Q: What is the target?

A: It is a lipopolysaccharide-binding protein from horseshoe crabs, or possibly one domain of it. All structures and binding outcomes discussed here are computed, not measured.

Q: The target sequence is MGIFKVWFTIILVHLVHVTGEDNCTCVTDRSLEGKLMKHPSTPAVYQILDGCRRLVPNPPTYNNIYKNWECIQSNILEKLLCKCDSLSNGAELIKGSGDTVYLLSNGVKRPIADPETFNGFCFDWNKIKTYSDIVINSLSTGPIIIIK

The starting design, a 79-residue minibinder, is MTEEEEKELEELIKLHKKKKKEREEYFKKNPEEAKGYQGEDGKVRNDYFALPAEDAERLNDLYMKKELEKKEEEEKKKQ

A model of the two together, with the target as the first chain:
């Protein structure tokens, strides 16, 4: 959720992020930020990011960025989290010459705020790909990823 | 849930069970590939990613809808 005071923008963001598309009321929950979750009876794996569930689309994408499969919490959710855009196929952890690591997904690089956030998302330090600053700087920057 | 949603859920549950079994049999024949699906506990996670993304999401949505409706019915009985 942005904190921008533009009335029209705040309304649009709420409609996209907190209201589900169908017959059920969904909620966002930032207290779950960073968790990898699945329902124990269903095969979908979700990354909680921006307080909503985002599908991890396939094993290659999962294995490209996360430490291991033990990161996934297989438990029953008490509520239906809002569905946000899935992680894009082939999402990566990337950096340039600086210290900032980004999650590259859906054409946007999102900075990962700190090591606590990185580890809390179960990202793998060994899977960070380094690119030239020309490549990194050519990518659109999205909202910071932070657990707090 | 509508009758159509209940039927869809049943079909997706059947598809999920089928794909999970196919995965189990595949890993018996290809044990090195099963290691990517194991954690330190040694358990092969046959169910994870067992359906194409669209089917997996739809199954999750319908399954959760049914569970939430069941929870709401139980709460009404306590009143």
């Amino acid at each position: 959720m942005g904190i921008f005071k533009v009335w029209f923008t705040i309304i649009l963001v709420h409609l996209v992020h907190v209201t589900g598309e169908d017959n059920c009321t969904c909620v966002t929950d930032r207290s779950l930020e960073g968790k990898l979750m699945k329902h124990p009876s269903t095969p979908a794996v979700y990354q909680i990011l921006d307080g909503c569930r985002r599908l991890v689309p396939n094993p290659p994408t999962y294995n490209n960025i996360y430490k291991n499969w033990e990161c996934i919490q297989s438990n029953i959710l008490e509520k239906l989290l809002c569905k946000c855009d899935s992680l894009s196929n082939g999402a990566e952890l990337i950096k340039g010459s600086g210290d900032t690591v980004y999650l590259l997904s859906n054409g946007v690089k999102r900075p990962i705020a700190d090591p606590e956030t990185f580890n809390g998302f179960c990202f793998d330090w060994n899977k960070i790909k380094t690119y030239s600053d020309i490549v990194i700087n050519s990518l659109s920057t999205g909202p910071i990823i932070i657990i707090k | 849930m509508t009758e159509e949603e209940e039927k869809e859920l049943e079909e997706l549950i059947k598809l999920h069970k089928k794909k999970k079994k196919e995965r189990e049999e595949y890993f018996k024949k290809n044990p090195e590939e099963a290691k990517g699906y194991q954690g330190e506990d040694g358990k092969v996670r046959n169910d994870y990613f067992a359906l194409p993304a669209e089917d997996a999401e739809r199954l999750n949505d319908l399954y959760m809808k049914k569970e939430l409706e069941k929870k709401e019915e139980e709460e009404k009985k306590k009143q």

Where do they meet?

A: The site is mostly loops, including the target's Lys38 to Val45, with helical residues such as Trp69 and strand residues such as Arg53. The binder faces it mainly with a long loop and its third helix.

Q: What does Y48H, in the binder's loop, do?

A: Predicted binding is much weaker. Tyr48 rests against the target's Lys38, Trp69 and Ile72, whereas the histidine variant has no reliable placement. With the loop otherwise unchanged, the smaller, more polar ring may be unable to hold this spot.

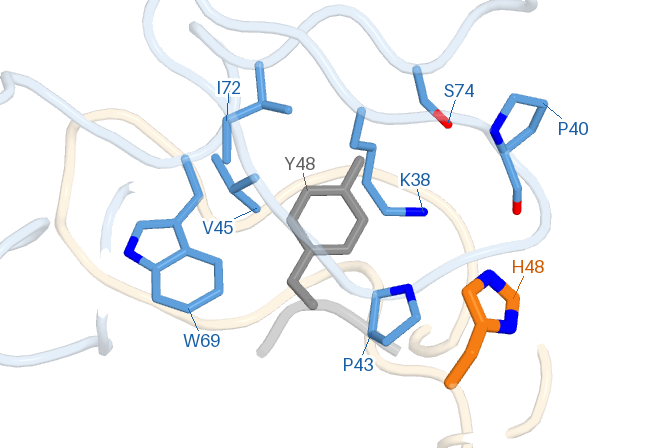
Y48H overlaid on the earlier pose near target Lys38, Trp69 and Ile72, with the old side chain gray, the new one orange and target residues blue. Each close-up shows one of several predicted models, with close polar atoms joined by dashes; the description keeps to bonds found in a majority of the models.

Q: What about F49E in the loop with E57L in the third helix?

A: The pair comes out far behind in the prediction, with no convincing pose. Phe49 lies against the target's Val45, Val56, Asn58, Pro59, Tyr62 and Trp69, and makes a backbone hydrogen bond with its Pro43. Glu57 contacts the target's Leu55 and Lys83. A charge probably suits that largely nonpolar patch poorly, but neither swap is isolated.

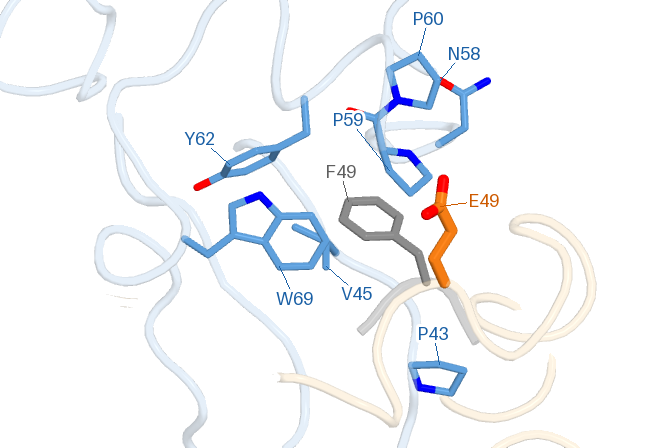
F49E overlaid on the earlier pose among target Val45, Pro59, Tyr62 and Trp69.

Q: And E57D?

A: Predicted binding is improved, making this the running best. Asp57 keeps the glutamate's contacts with the target's Leu55 and Lys83, and adds a hydrogen bond to its Tyr46 and salt bridges to its Arg53 and Lys83. The shorter side chain seems to position the charge better, although binder Asp41 loses a backbone hydrogen bond to target Glu70.

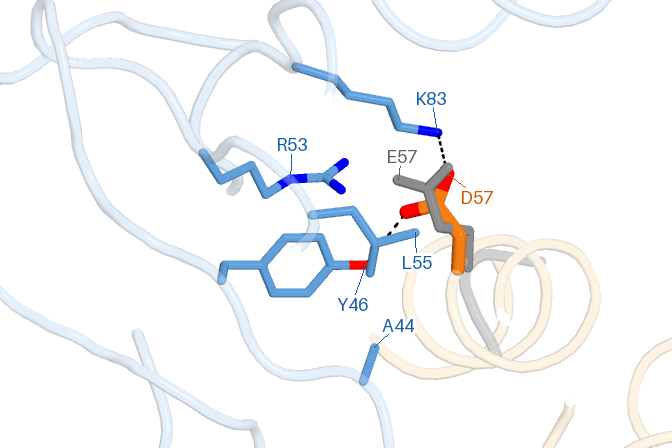
E57D beside target Tyr46, Arg53, Leu55 and Lys83.

Q: How does Y48H fare on this background?

A: It falls far behind in the prediction. The pose shifts, and His48 retains none of the tyrosine's contacts. Binder Tyr37 also leaves target Trp69, and binder Glu40 loses its backbone bond to target Glu70, suggesting that position 48 helps seat the surrounding stretch.

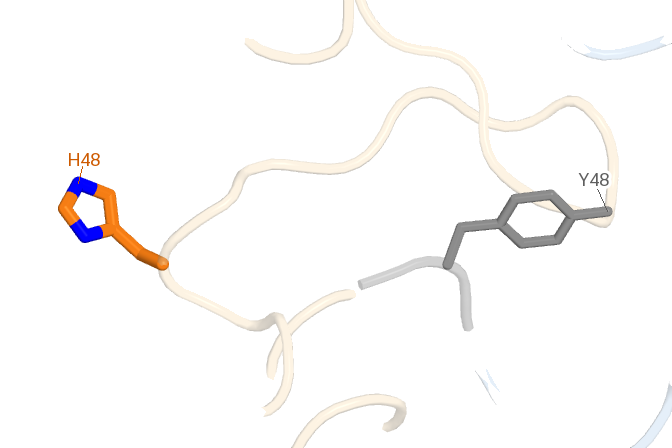
Y48H with the old binder overlaid on the new pose and no target residue near enough to draw.

Q: What follows from N60D and D61H, both in the third helix?

A: Predicted binding is reduced. Like the asparagine, Asp60 hydrogen-bonds to the target's Tyr46, but it trades a bond with target Thr42 for a salt bridge to target Arg53. His61 gives up the aspartate's bridges to target Arg53 and Lys83, and binder Asp57 loses its own to Arg53. The rearranged network may be less favorable, though neither swap can be blamed alone.

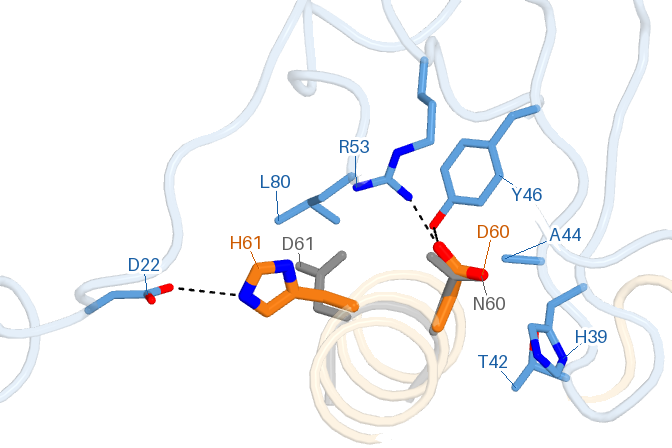
N60D and D61H near target Thr42, Tyr46, Arg53 and Leu80.

Q: What about R58N with E67N, in the same helix?

A: Predicted binding is weaker. Position 58 has no lasting target contact either way, and Asn67 hydrogen-bonds to the target's His39 as the glutamate does. Binder Met64 loses contact with that histidine, but the contacts leave the cause uncertain.

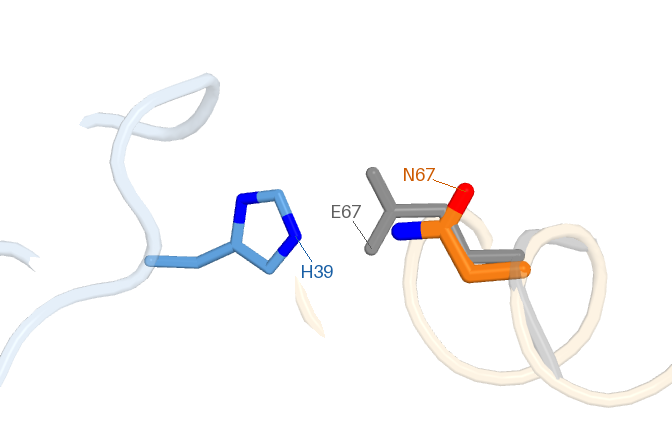
E67N beside target His39, with the old binder overlaid on the new pose.

Q: What happens with D47Y in the loop?

A: This comes out behind in the prediction. Asp47 forms a salt bridge with the target's Lys38, while tyrosine only grazes its Pro43. The likely cost is a charge pair lost with little packing in return.

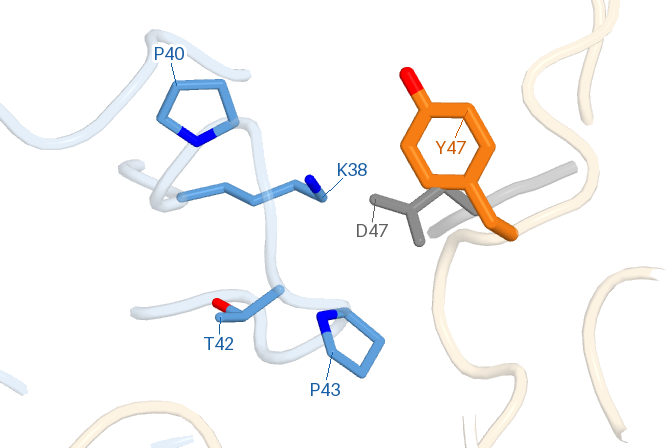
D47Y near target Lys38 and Pro43.

Q: And E40N, also in the loop?

A: Predicted binding is essentially unchanged, so the running best stands. Asn40 still touches the target's Glu70, shedding both the glutamate's like-charge clash and its backbone hydrogen bond. Those effects may cancel.

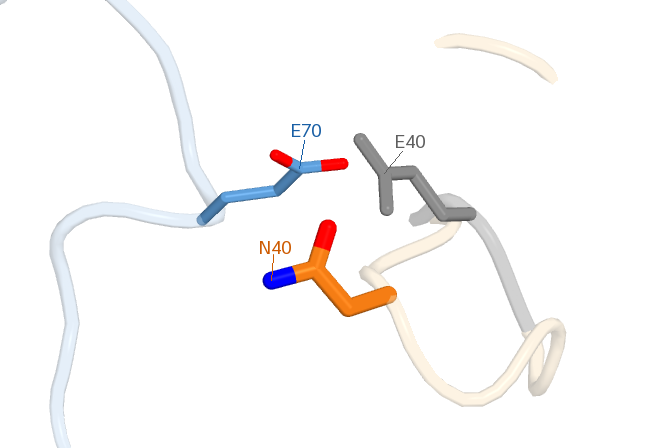
E40N beside target Glu70, with the old binder overlaid on the new pose.

Q: How do G39Y in the loop and D61R in the third helix fare?

A: They finish about level in the prediction and are not kept. Gly39 brushes the target's Glu70, while tyrosine finds no steady partner. Arg61 forfeits the bridges to target Arg53 and Lys83, but binder Arg45 gains one to Glu70, and binder Glu40 no longer sits near that like charge. These changes may compensate, so Asp61's bridges appear dispensable in this combination.

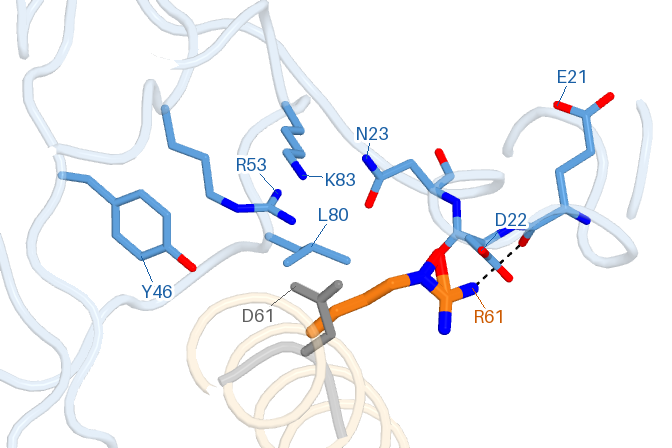
D61R near target Asp22, Arg53, Leu80 and Lys83.

Q: What does Y48H do together with A50V, in the same loop?

A: Predicted binding is stronger, and both swaps enter the running best. His48 now holds the tyrosine's contacts with the target's Lys38, Trp69 and Ile72. Val50 presses on target Pro43, which alanine hardly reaches. Only the valine distinguishes this design from round four's, so it plausibly steadies the loop enough for histidine to fit. Whether histidine adds anything itself is unknown.

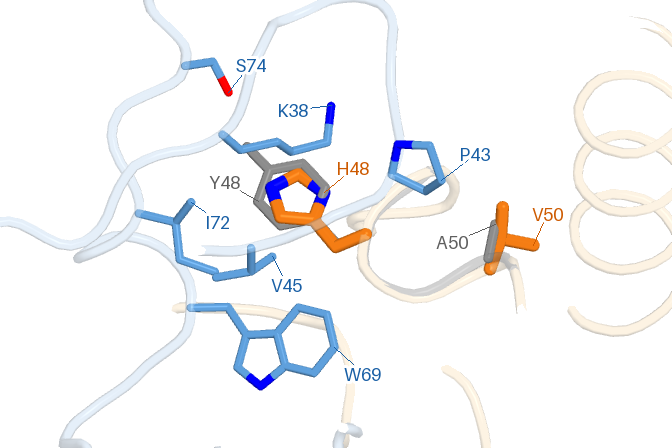
Y48H and A50V with target Lys38, Pro43, Trp69 and Ile72.

Q: What about L59F in the third helix?

A: Predicted binding hardly moves, and leucine stays. Phenylalanine keeps the contact with the target's Thr42 and also reaches its Pro43, but the extra nonpolar surface brings no evident benefit.

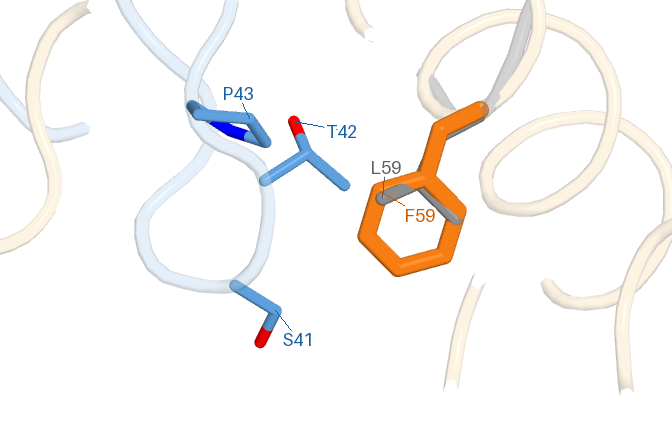
L59F beside target Ser41, Thr42 and Pro43.

Q: And R45V in the loop?

A: The prediction is about the same, so arginine remains. Both side chains lean on the target's Trp69, suggesting that this contact needs no charge. Binder Gln38 takes over from Glu40 in making a backbone bond with target Glu70, and nearby like-charge contacts ease, without net gain.

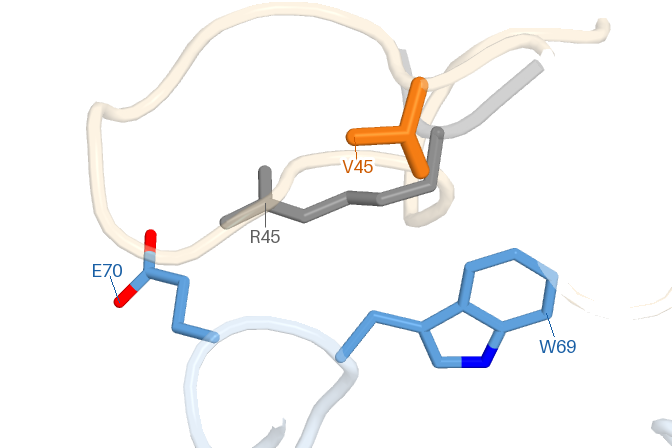
R45V beside target Trp69 and Glu70.

Q: What does H48F do in the loop?

A: It comes out behind in the prediction. Phenylalanine touches the same target residues, Lys38, Trp69 and Ile72, but binder Phe49 loses its backbone bond to target Pro43. Lacking the polar group of histidine or tyrosine, this ring may seat the loop differently.

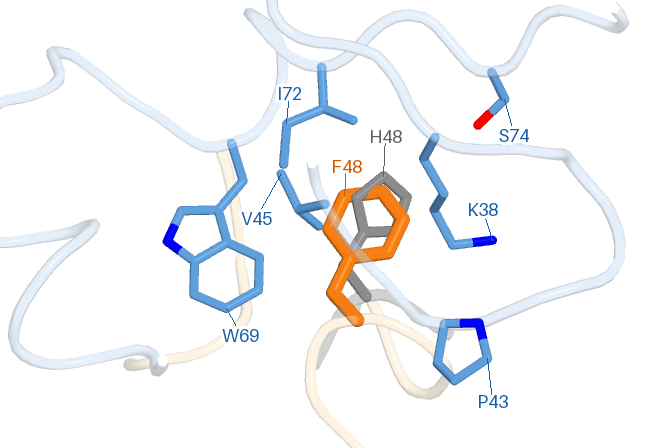
H48F among target Lys38, Pro43, Trp69 and Ile72.

Q: How about G36K, in the second helix?

A: Predicted binding is improved, and Lys36 joins the running best. Position 36 keeps its backbone hydrogen bond to the target's Trp69, with no new side-chain contact. Elsewhere, binder Asp41 settles against target Glu70, and binder Phe49 against target Pro57. Lysine favors helices more than glycine does, so the benefit may be indirect.

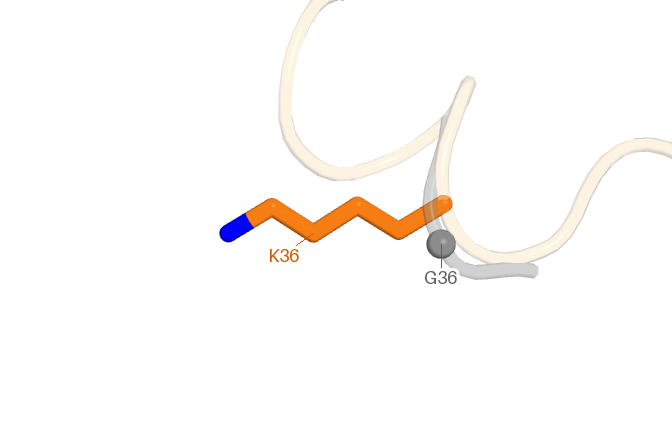
G36K, with no target residue near enough to draw.

Q: What comes of D47E with F49W, both in the loop?

A: Predicted binding is greatly reduced. Glu47 still touches the target's Lys38 but loses the salt bridge and its contact with target Pro43. Trp49 keeps most of the phenylalanine's contacts and hydrogen-bonds to target Val56's backbone, yet loses target Pro57. Binder Lys36 also loses its bond to target Trp69. The larger side chains may displace the loop, but their effects cannot be separated.

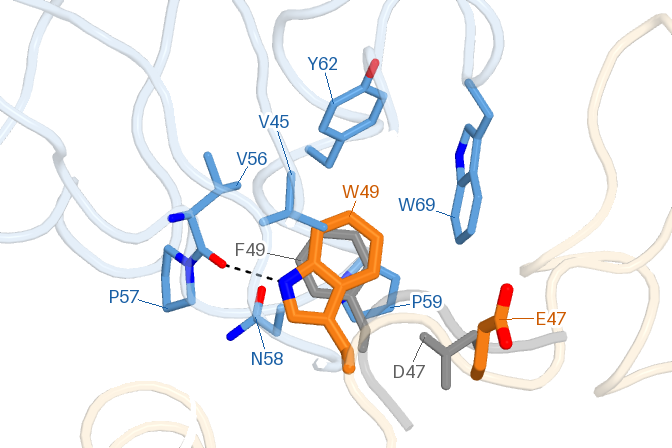
F49W and D47E, with target Val45, Val56, Pro57, Tyr62 and Trp69.

Q: And L51F, in the loop?

A: Predicted binding is weaker. Either residue rests on the target's Pro43. With phenylalanine, binder Ala53 and Asp57 gain packing against target Leu55 and Tyr46 respectively, but binder Phe49 loses target Pro57. Extra bulk may nudge the loop, though the contacts explain this only partly.

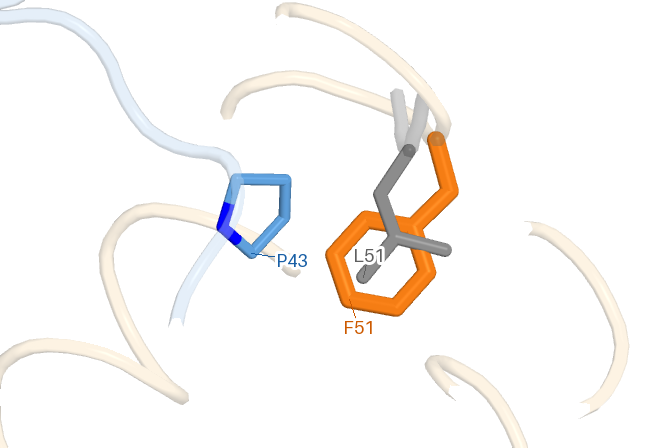
L51F beside target Pro43.

Q: Which design is best overall?

A: The one carrying E57D, Y48H, A50V and G36K comes out far ahead of the start in the prediction, with a confidently modelled interface.

Its sequence is MTEEEEKELEELIKLHKKKKKEREEYFKKNPEEAKKYQGEDGKVRNDHFVLPAEDADRLNDLYMKKELEKKEEEEKKKQ

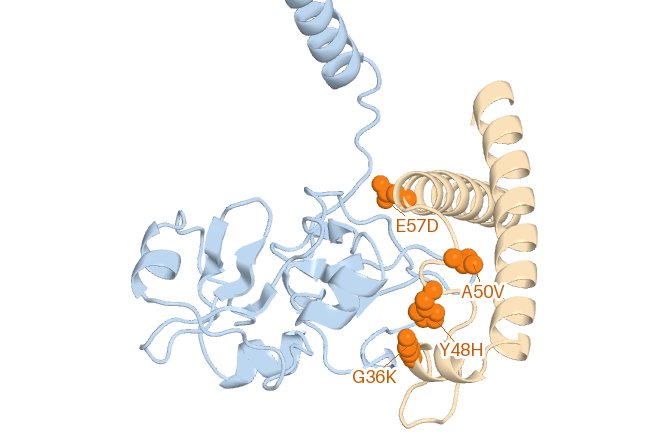
The final complex, with the target pale blue, the binder pale orange and side chains differing from the start as orange spheres.

Q: What does this target want from a binder?

A: The predictions favor a closely fitted loop. Binder Phe49 covers the nonpolar patch around target Val45, Pro59, Tyr62 and Trp69. Position 48 suits a ring with a polar group: tyrosine, or histidine when Val50 accompanies it. Val50 and Leu51 offer modest nonpolar bulk to target Pro43.

Short acidic side chains are favored near the target's positive charges, with binder Asp47 at Lys38 and binder Asp57 at Arg53 and Lys83. Lysine is preferred to glycine at binder position 36, while positions 40, 45 and 59 tolerate the alternatives tried.

The predictions argue against histidine at 48 beside Ala50, phenylalanine at 48 or 51, and tyrosine at 47. They also disfavor the paired swaps that replace Phe49, Asn60 or Glu67, although individual blame there remains unresolved.